# Editing an antibody Fv against a PemK-like protein

The target was a PemK-like protein from Mucilaginibacter: MNIRQRDIIEIAFYTGKKPEAHPAIVVSTDAIYEIEGFFCAILLSTKNIFPEFTYEVKPEMINSPRNQRTGYAVCHMVQQFYPEDVITRTGASLKTETFLKVIAKVQAVVFGIGE

The starting Fv, numbered sequentially along each chain, was: VH: EVQLQQSGPELVKPGASVKMSCKASGYTLRNDFIHWVKQKPGQGLEWIGYIRLYYGSTKYNEKFKGKATLTSDKSSSTAYMELSSLTSEDSAVYYCARNRLMQYWGQGTLVTVSA VL: DIVMTQSPATLSVTPGDRVSLSCRASQSDIQVLHWYRQKSHESPRLLIKYTKFLLSGIPSRFSGSGSGSDFTLSINSVEPEDVGVYYCQNNHLFIYTFGSGTKLEIK

Backbone model:
Amino acid sequence: MNIRQRDIIEIAFYTGKKPEAHPAIVVSTDAIYEIEGFFCAILLSTKNIFPEFTYEVKPEMINSPRNQRTGYAVCHMVQQFYPEDVITRTGASLKTETFLKVIAKVQAVVFGIGE
Amino acid sequence: EVQLQQSGPELVKPGASVKMSCKASGYTLRNDFIHWVKQKPGQGLEWIGYIRLYYGSTKYNEKFKGKATLTSDKSSSTAYMELSSLTSEDSAVYYCARNRLMQYWGQGTLVTVSA
Amino acid sequence: DIVMTQSPATLSVTPGDRVSLSCRASQSDIQVLHWYRQKSHESPRLLIKYTKFLLSGIPSRFSGSGSGSDFTLSINSVEPEDVGVYYCQNNHLFIYTFGSGTKLEIK
């Protein structure tokens, strides 16, 4: 099964001693996954601990078969994952317009580009 | 369908070498791992090492360095394990397993070392 | 060198029993732990990844828990098809270690 850019998935992630199924937004291109077999994602958190580095994602910004809560894309923490790290395939994805704004935030806070 | 097909059983003499194969079917990712695992009759599982099928890079259990040699042929999606200087302690079933979590397993190759 | 010790070595049960299989690591702070089952004359099968997440097709009677050095696989109502040898497995810095195994059998 393919992991695609803009997908919202749940990954195994340790925030302490125990793993949690944590929502994440796939930010890498499909080509990286198809060629290398990994993908890059940022977490989608319900807590806004570092507001200067996050982008608010409201439910209307998501194509989802389930209700979603407002979340915060943690744009300064881009991480590499493998398909076996995926716990749940939600079927949800970030709408394209919102995804582009999230990527602009990543560019600004990680690379200092555009702001 | 079986994703990993291993070569048939081997009956070999002490002091000889044996080379067995593990052919991966389906889509091959560049970061595919092929693990090798030993199981003596009536005993548990012992990790030997892995090879990254595309890149050819390896990692070994220290116990098997000098005993096992892992190679691959990416054009045929086939991994190989060679066992050298065989003794009766090498009589076992040898499995290959695919991906970082060993989610997909071959059927095993029985090696019998007999004088 | 991490050693994973499973207990008991053999567990004989009656269908319907609630069982727990223990896996203890020689080191603390184990984060990556998986569970496999090997039925007689079969290859191992991955049941639970990352301590507690069931693979697709694994019945909900299975669960996993634990942290640090102590991990548990539980079956809340054993069925005859659950017989086999259960192995825990750790991956630490790309070194993979299987536990000693627990054989589950029906009385």
């Amino acid at each position: 099964m393919n992991i695609r850019q803009r997908d919202i998935i749940e990954i195994a992630f340790y925030t302490g001693k125990k793993p949690e199924a944590h929502p994440a937004i796939v930010v890498s291109t499909d080509a990286i996954y198809e060629i290398e077999g990994f993908f890059c994602a940022i977490l989608l958190s319900t807590k806004n601990i570092f507001p200067e580095f996050t982008y608010e994602v409201k439910p209307e910004m998501i194509n989802s078969p389930r209700n979603q809560r407002t979340g915060y894309a943690v744009c300064h923490m881009v991480q590499q994952f493998y398909p076996e790290d995926v716990i749940t395939r939600t079927g949800a994805s970030l709408k394209t317009e919102t995804f582009l704004k999230v990527i602009a935030k990543v560019q600004a806070v990680v690379f200092g580009i555009g702001e | 369908e079986v994703q990993l097909q291993q070569s048939g059983p081997e009956l070999v003499k002490p002091g000889a070498s044996v080379k067995m194969s593990c052919k991966a079917s389906g889509y091959t990712l560049r970061n595919d791992f092929i693990h090798w695992v030993k199981q003596k009759p009536g005993q548990g599982l012992e990790w030997i090492g892995y090879i990254r099928l595309y890149y050819g890079s390896t990692k070994y259990n220290e116990k098997f360095k000098g005993k096992a040699t892992l190679t691959s042929d990416k054009s045929s999606s086939t991994a190989y394990m060679e066992l050298s200087s065989l003794t009766s302690e090498d009589s076992a079933v040898y499995y290959c397993a695919r991906n970082r979590l060993m989610q997909y397993w071959g059927q095993g190759t029985l090696v019998t070392v007999s004088a | 060198d991490i050693v994973m010790t499973q207990s008991p070595a053999t567990l004989s049960v009656t269908p319907g029993d609630r069982v727990s299989l223990s896996c203890r690591a020689s080191q603390s702070d184990i984060q990556v732990l998986h569970w496999y089952r090997q039925k007689s004359h079969e290859s191992p099968r991955l049941l639970i990844k990352y301590t507690k997440f069931l693979l697709s097709g694994i019945p909900s009677r299975f669960s996993g828990s634990g942290s640090g050095s102590d991990f548990t696989l539980s079956i809340n109502s054993v069925e005859p098809e659950d017989v086999g040898v259960y192995y825990c497995q750790n991956n630490h810095l790309f070194i993979y270690t299987f536990g000693s195994g627990t054989k589950l059998e029906i009385k």

All structures and effects on binding here came from computer prediction, not laboratory measurement.

## Heavy L29->R + heavy L101->R + light Q31->Y

Let's begin with three loop residues. Heavy L29 rested against target G37, heavy L101 lay against target E84, and light Q31 hydrogen-bonded to target Y14 through its backbone. After these edits, the binder was predicted to bind more loosely. The model could not place it reliably, leaving no contacts to explain why.

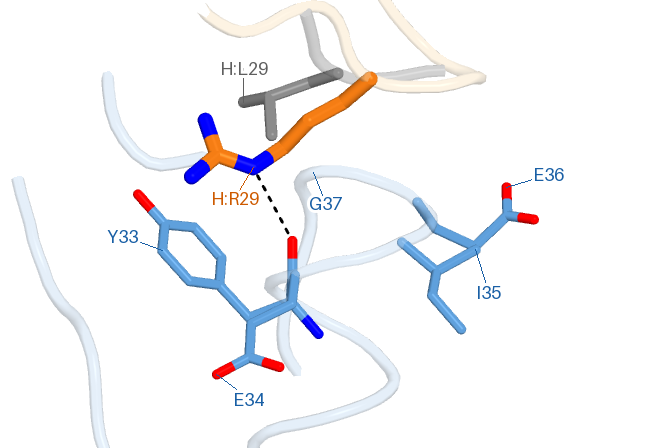
Heavy L29->R near target E36 and G37, with the old side chain gray, the new one orange and target residues blue. The close-ups each come from a single predicted structure, whose polar contacts are dashed; the text counts only contacts that most of the models share.

## Light K52->M

Light K52, in CDR-L2, touched target P19 and hydrogen-bonded to its backbone. The methionine variant was expected to bind more weakly than the parent sequence, still our starting design. Its position was uncertain, but methionine lacks lysine's amino group, so losing that bond was a plausible cause.

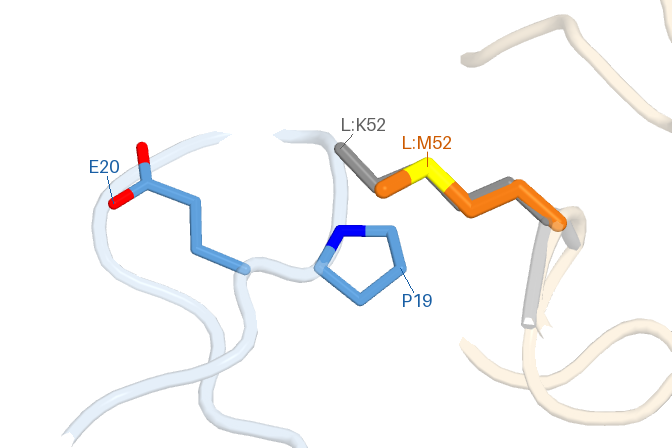
Light K52->M beside target P19 and E20.

## Heavy N31->I + light V32->I + light Y50->T

Heavy N31 hydrogen-bonded to the backbone and side chain of target E36. Light V32 grazed target Y14, while light Y50 touched target A12 and hydrogen-bonded to target D85. Together, the edits severely compromised predicted affinity, and no dependable structure emerged. Isoleucine's side chain cannot hydrogen-bond and threonine lacks tyrosine's reach, so either may have contributed.

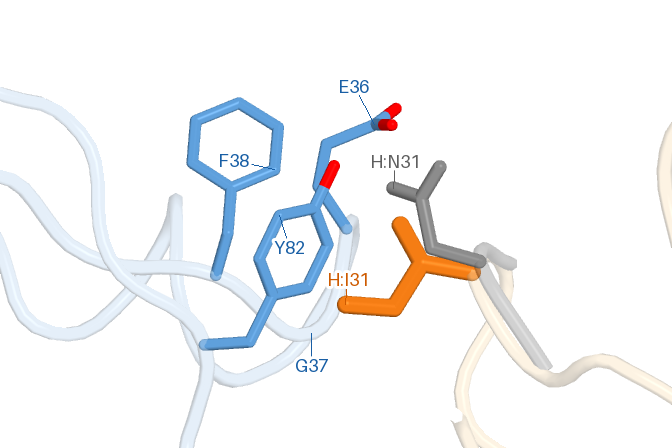
Heavy N31->I, overlaid on the earlier design's pose, near target E36, G37 and F38.

## Heavy N31->L + heavy L101->E + light F53->N

Heavy N31 and L101 again met target E36 and E84, respectively. Light F53, in CDR-L2, nestled among target P19, E20, A21 and I87. This variant fell far short of the parent sequence in predicted binding and could not be positioned with confidence. Placing an acid near target E84 and removing a well-surrounded ring were both possible culprits.

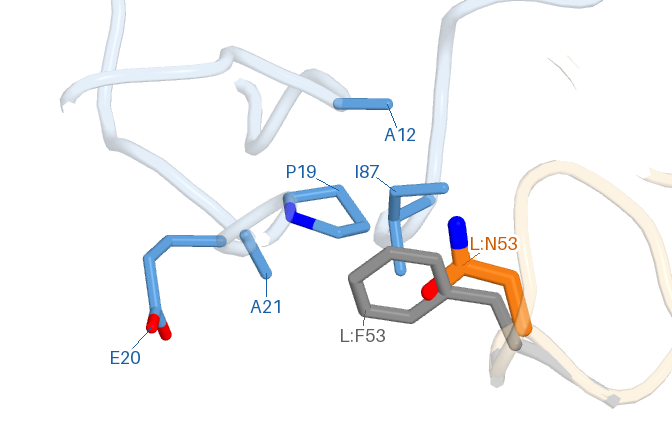
Light F53->N, overlaid on the earlier design's pose, among target P19, E20, A21 and I87.

## Heavy Y55->F

Here we asked about a single hydroxyl, since heavy Y55, in CDR-H2, hydrogen-bonded to target E36. Predicted affinity went down. The binding geometry was unresolved, but phenylalanine keeps the ring, which suggested that the bond to the acid mattered.

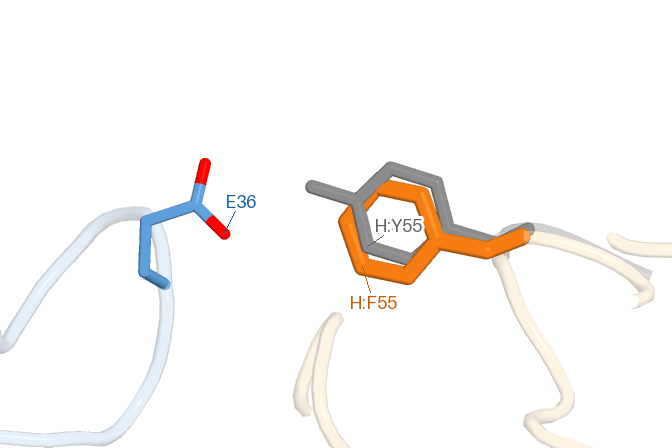
Heavy Y55->F beside target E36.

## Light K49->D

Light K49, a framework residue, hydrogen-bonded to the backbone of target E84 and V86. With aspartate there, the binder was predicted to bind far more loosely, with no trustworthy placement. Aspartate cannot donate those bonds, and its charge was probably unwelcome near target E84 and D85.

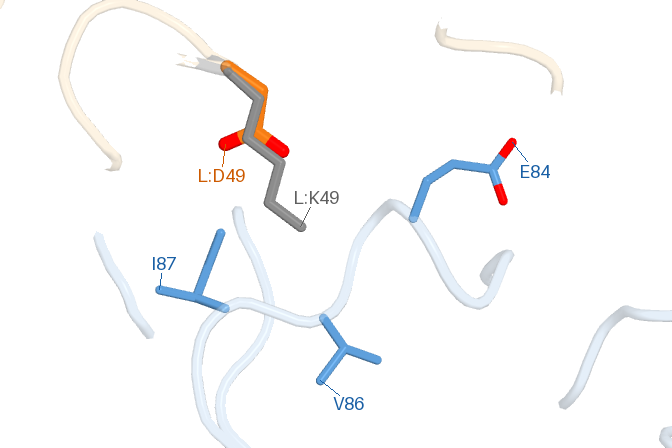
Light K49->D, overlaid on the earlier design's pose, near target E84, V86 and I87.

## Heavy L29->P + heavy N31->S

Back in CDR-H1, heavy L29 touched target G37 and heavy N31 bonded to target E36. This variant was expected to bind much more strongly, and it became the parent sequence.

Proline kept the G37 contact. Serine kept the bonds to the E36 backbone, lost the one to its side chain, and touched target F38. Heavy Y27 now leaned on target E34 and bonded to the backbone of target Y33 and E34. A stiffer loop with a smaller side chain may have fitted this helix end better, though neither edit was tested alone.

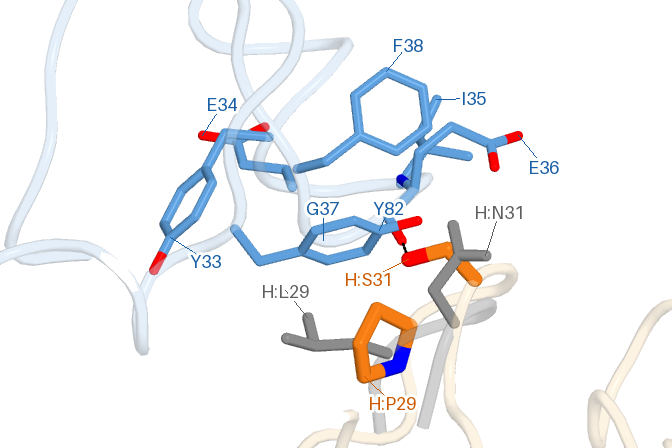
Heavy L29->P + heavy N31->S along target Y33 through F38.

## Heavy R100->K

Heavy R100, in CDR-H3, lay against target Y82 and E84, bonded to E84 through its backbone, and formed a salt bridge with target D85. Lysine boosted predicted affinity and was carried forward. All those contacts survived, and heavy R52 gained a hydrogen bond to target Y82. Perhaps the slimmer cation let its neighbors settle better.

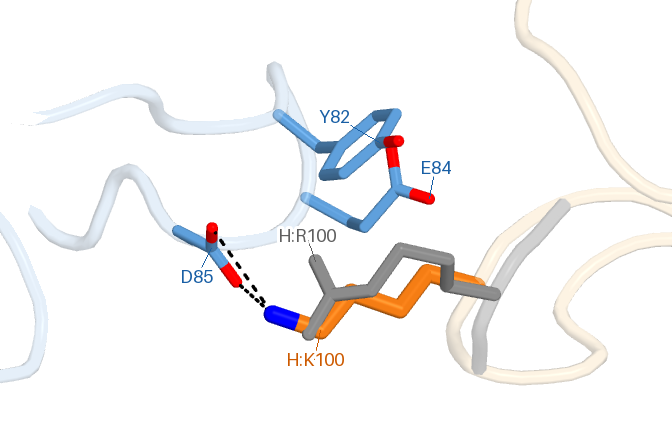
Heavy R100->K with target Y82, E84 and D85.

## Heavy F33->V

Heavy F33, in CDR-H1, rested against target Y82. In the prediction, valine underperformed the parent sequence. It made no lasting target contact, heavy R52 lost its bond to Y82, and light-chain contacts with target Y14 and K17 dropped away. Valine was probably too short to support the target's ring.

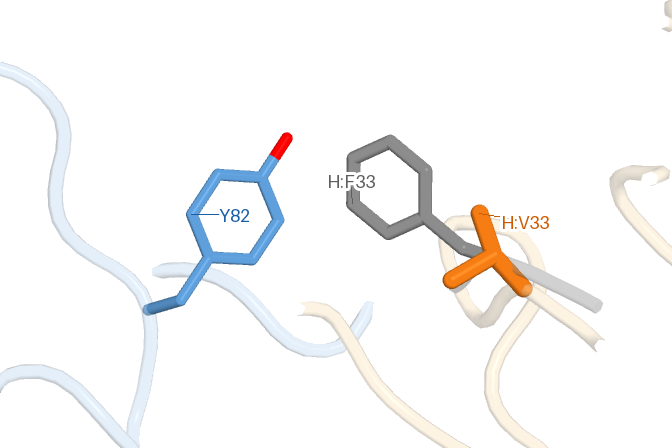
Heavy F33->V beside target Y82.

## Heavy Y27->H + heavy F33->Y + heavy N99->F

Heavy Y27 held the backbone of target Y33 and E34, heavy F33 met target Y82, and heavy N99, in CDR-H3, touched target E84. Computed affinity dropped sharply.

Histidine kept E34 but lost the bond to target Y33, and the other new rings only brushed their partners. Heavy R52's bond to Y82 and heavy K100's salt bridge also disappeared. Added bulk may have disturbed that patch, but no edit could be singled out.

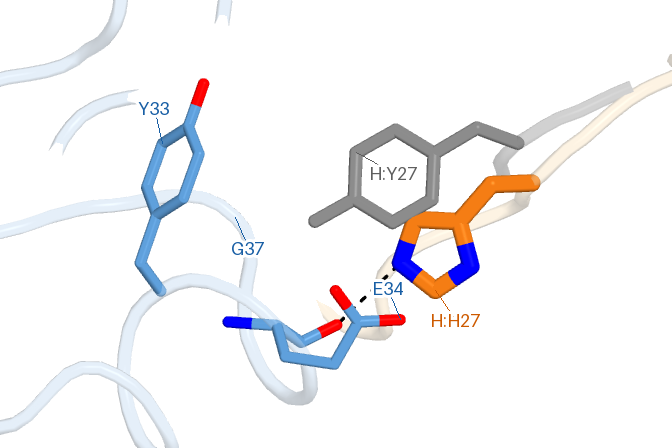
Heavy Y27->H near target Y33, E34 and G37.

## Heavy S31->D + heavy F33->L + light Y50->L

Heavy S31 bonded to the backbone of target E36, and heavy F33 touched target Y82. Light Y50 now spanned target A12, Y14 and P19 while bonding to D85. After these edits, the binder was expected to bind far more loosely, and its placement was unreliable. Repulsion between aspartate and target E36, or the loss of either ring, could have been responsible.

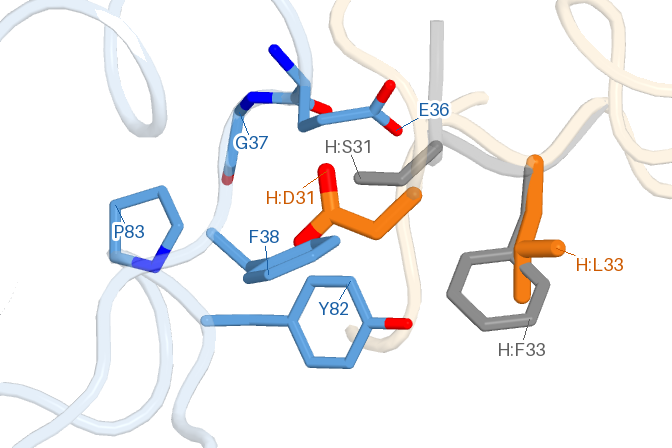
Heavy S31->D + heavy F33->L, overlaid on the earlier design's pose, near target E36, F38 and Y82.

## Heavy K100->Y

Recall that heavy K100 touched target Y82 and E84 and paired with target D85. The tyrosine variant was predicted to bind much more weakly than the parent sequence. It kept the Y82 contact and its backbone bond to E84, but the salt bridge vanished, as did light-chain contacts with target K17 and K18. A new backbone bond from heavy L101 to E84 did not compensate. Since arginine and lysine both made the bridge, positive charge seemed the key feature.

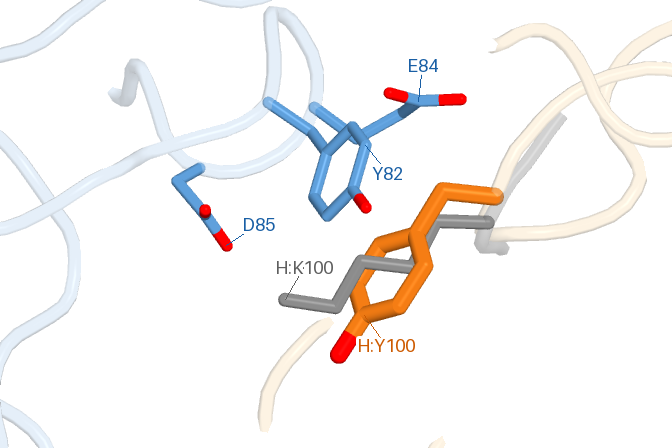
Heavy K100->Y with target Y82, E84 and D85.

## Light V32->Y

Light V32, in CDR-L1, by now sat against target Y14. Tyrosine left predicted affinity essentially unchanged and was not kept. It retained that contact and added a backbone bond to Y14. Light D29 gained a salt bridge with target K17, while light S28 and S67 lost hold of that lysine. The gains and losses apparently balanced.

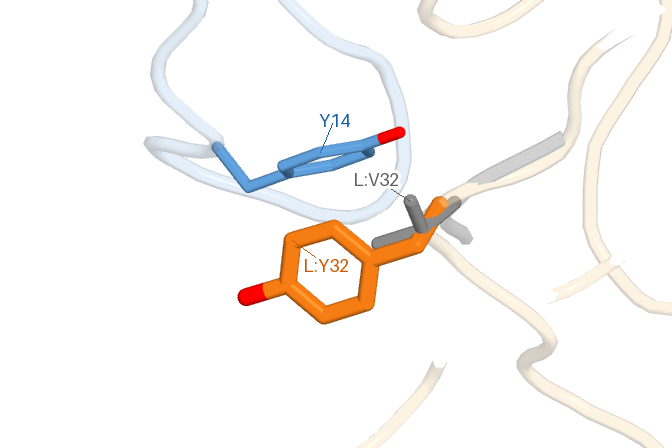
Light V32->Y beside target Y14.

## Heavy S31->N + heavy Y55->I + heavy S57->D

Heavy S31 and Y55 both bonded to target E36, whereas heavy S57, in CDR-H2, had no stable partner on the target. The combination fell below the parent sequence in predicted binding.

Asparagine regained its bond to the E36 side chain, and heavy R30 formed a salt bridge there. However, neither isoleucine nor aspartate held the target, and heavy R52 lost Y82. This fitted our earlier hint about the heavy Y55 hydroxyl, without isolating it.

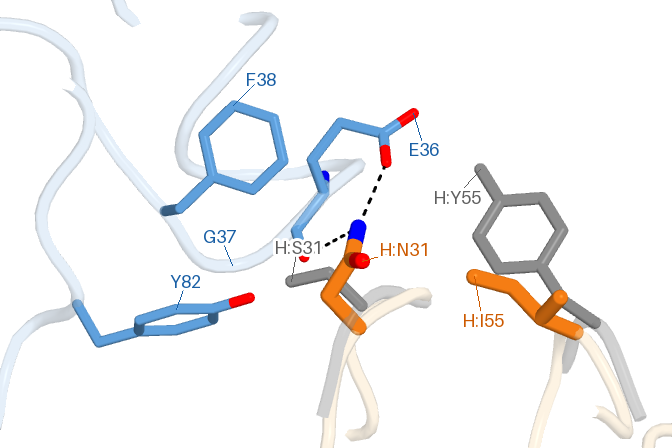
Heavy S31->N + heavy Y55->I near target E36, F38 and Y82.

## Heavy R52->K + heavy N99->S + light Q31->I

Heavy R52, in CDR-H2, hydrogen-bonded to target Y82, heavy N99 touched target E84, and light Q31 lay against target Y14 with a backbone bond. Predicted affinity rose, and all three edits were kept.

Lysine preserved the Y82 bond, and serine hydrogen-bonded to E84, as did the heavy L101 backbone. Heavy S31 traded a bond to the E36 backbone for one to its side chain, while isoleucine merely skimmed Y14. Better bonding around E84 was a plausible explanation, though the edits were never separated.

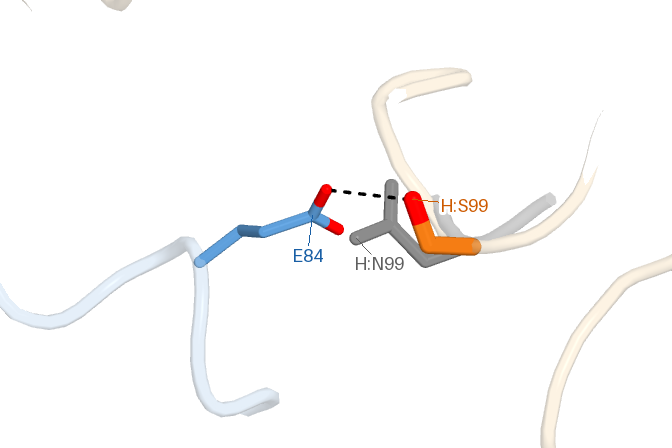
Heavy N99->S beside target E84.

## What this target wants from a binder

That last variant was our best, with a confidently modelled interface and far stronger predicted binding than the start. It carried heavy L29->P + heavy N31->S + heavy R52->K + heavy N99->S + heavy R100->K + light Q31->I.

Its sequence was: VH: EVQLQQSGPELVKPGASVKMSCKASGYTPRSDFIHWVKQKPGQGLEWIGYIKLYYGSTKYNEKFKGKATLTSDKSSSTAYMELSSLTSEDSAVYYCARSKLMQYWGQGTLVTVSA VL: DIVMTQSPATLSVTPGDRVSLSCRASQSDIIVLHWYRQKSHESPRLLIKYTKFLLSGIPSRFSGSGSGSDFTLSINSVEPEDVGVYYCQNNHLFIYTFGSGTKLEIK

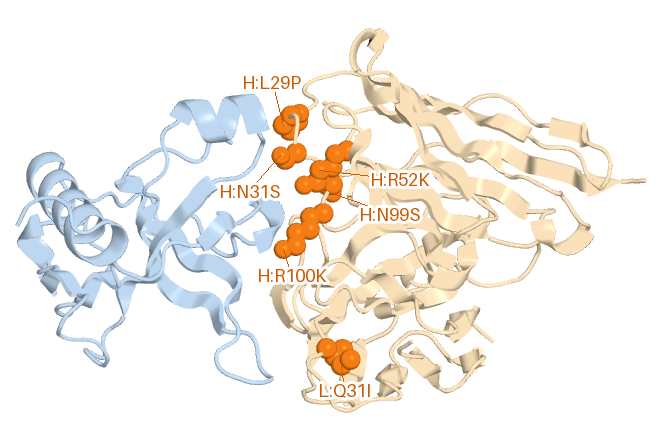
The final complex, with the target pale blue, the binder pale orange and side chains changed from the start as orange spheres.

So what should we take home? Around target E84 and D85, the predictions favored positive charge and hydrogen-bond donors: lysine at light 49 and heavy 100 and, as part of a combination, serine at heavy 99. Neighboring target Y82 was served by heavy F33's ring and a donor at heavy 52.

Along target Y33 through F38, they favored backbone bonds from CDR-H1, with tyrosine at heavy 27 and the pairing of heavy P29 and S31, plus heavy Y55's hydroxyl for E36. The best design also kept light K52, and the rings of light Y50 and F53 near target A12, P19 and I87, although those rings were only changed in combinations. Light 32 tolerated valine or tyrosine.

The predictions argued against putting acids beside the target's acids, removing the charge at heavy 100, shrinking heavy F33, or replacing the donors at heavy 55 and light 52 with nonpolar side chains.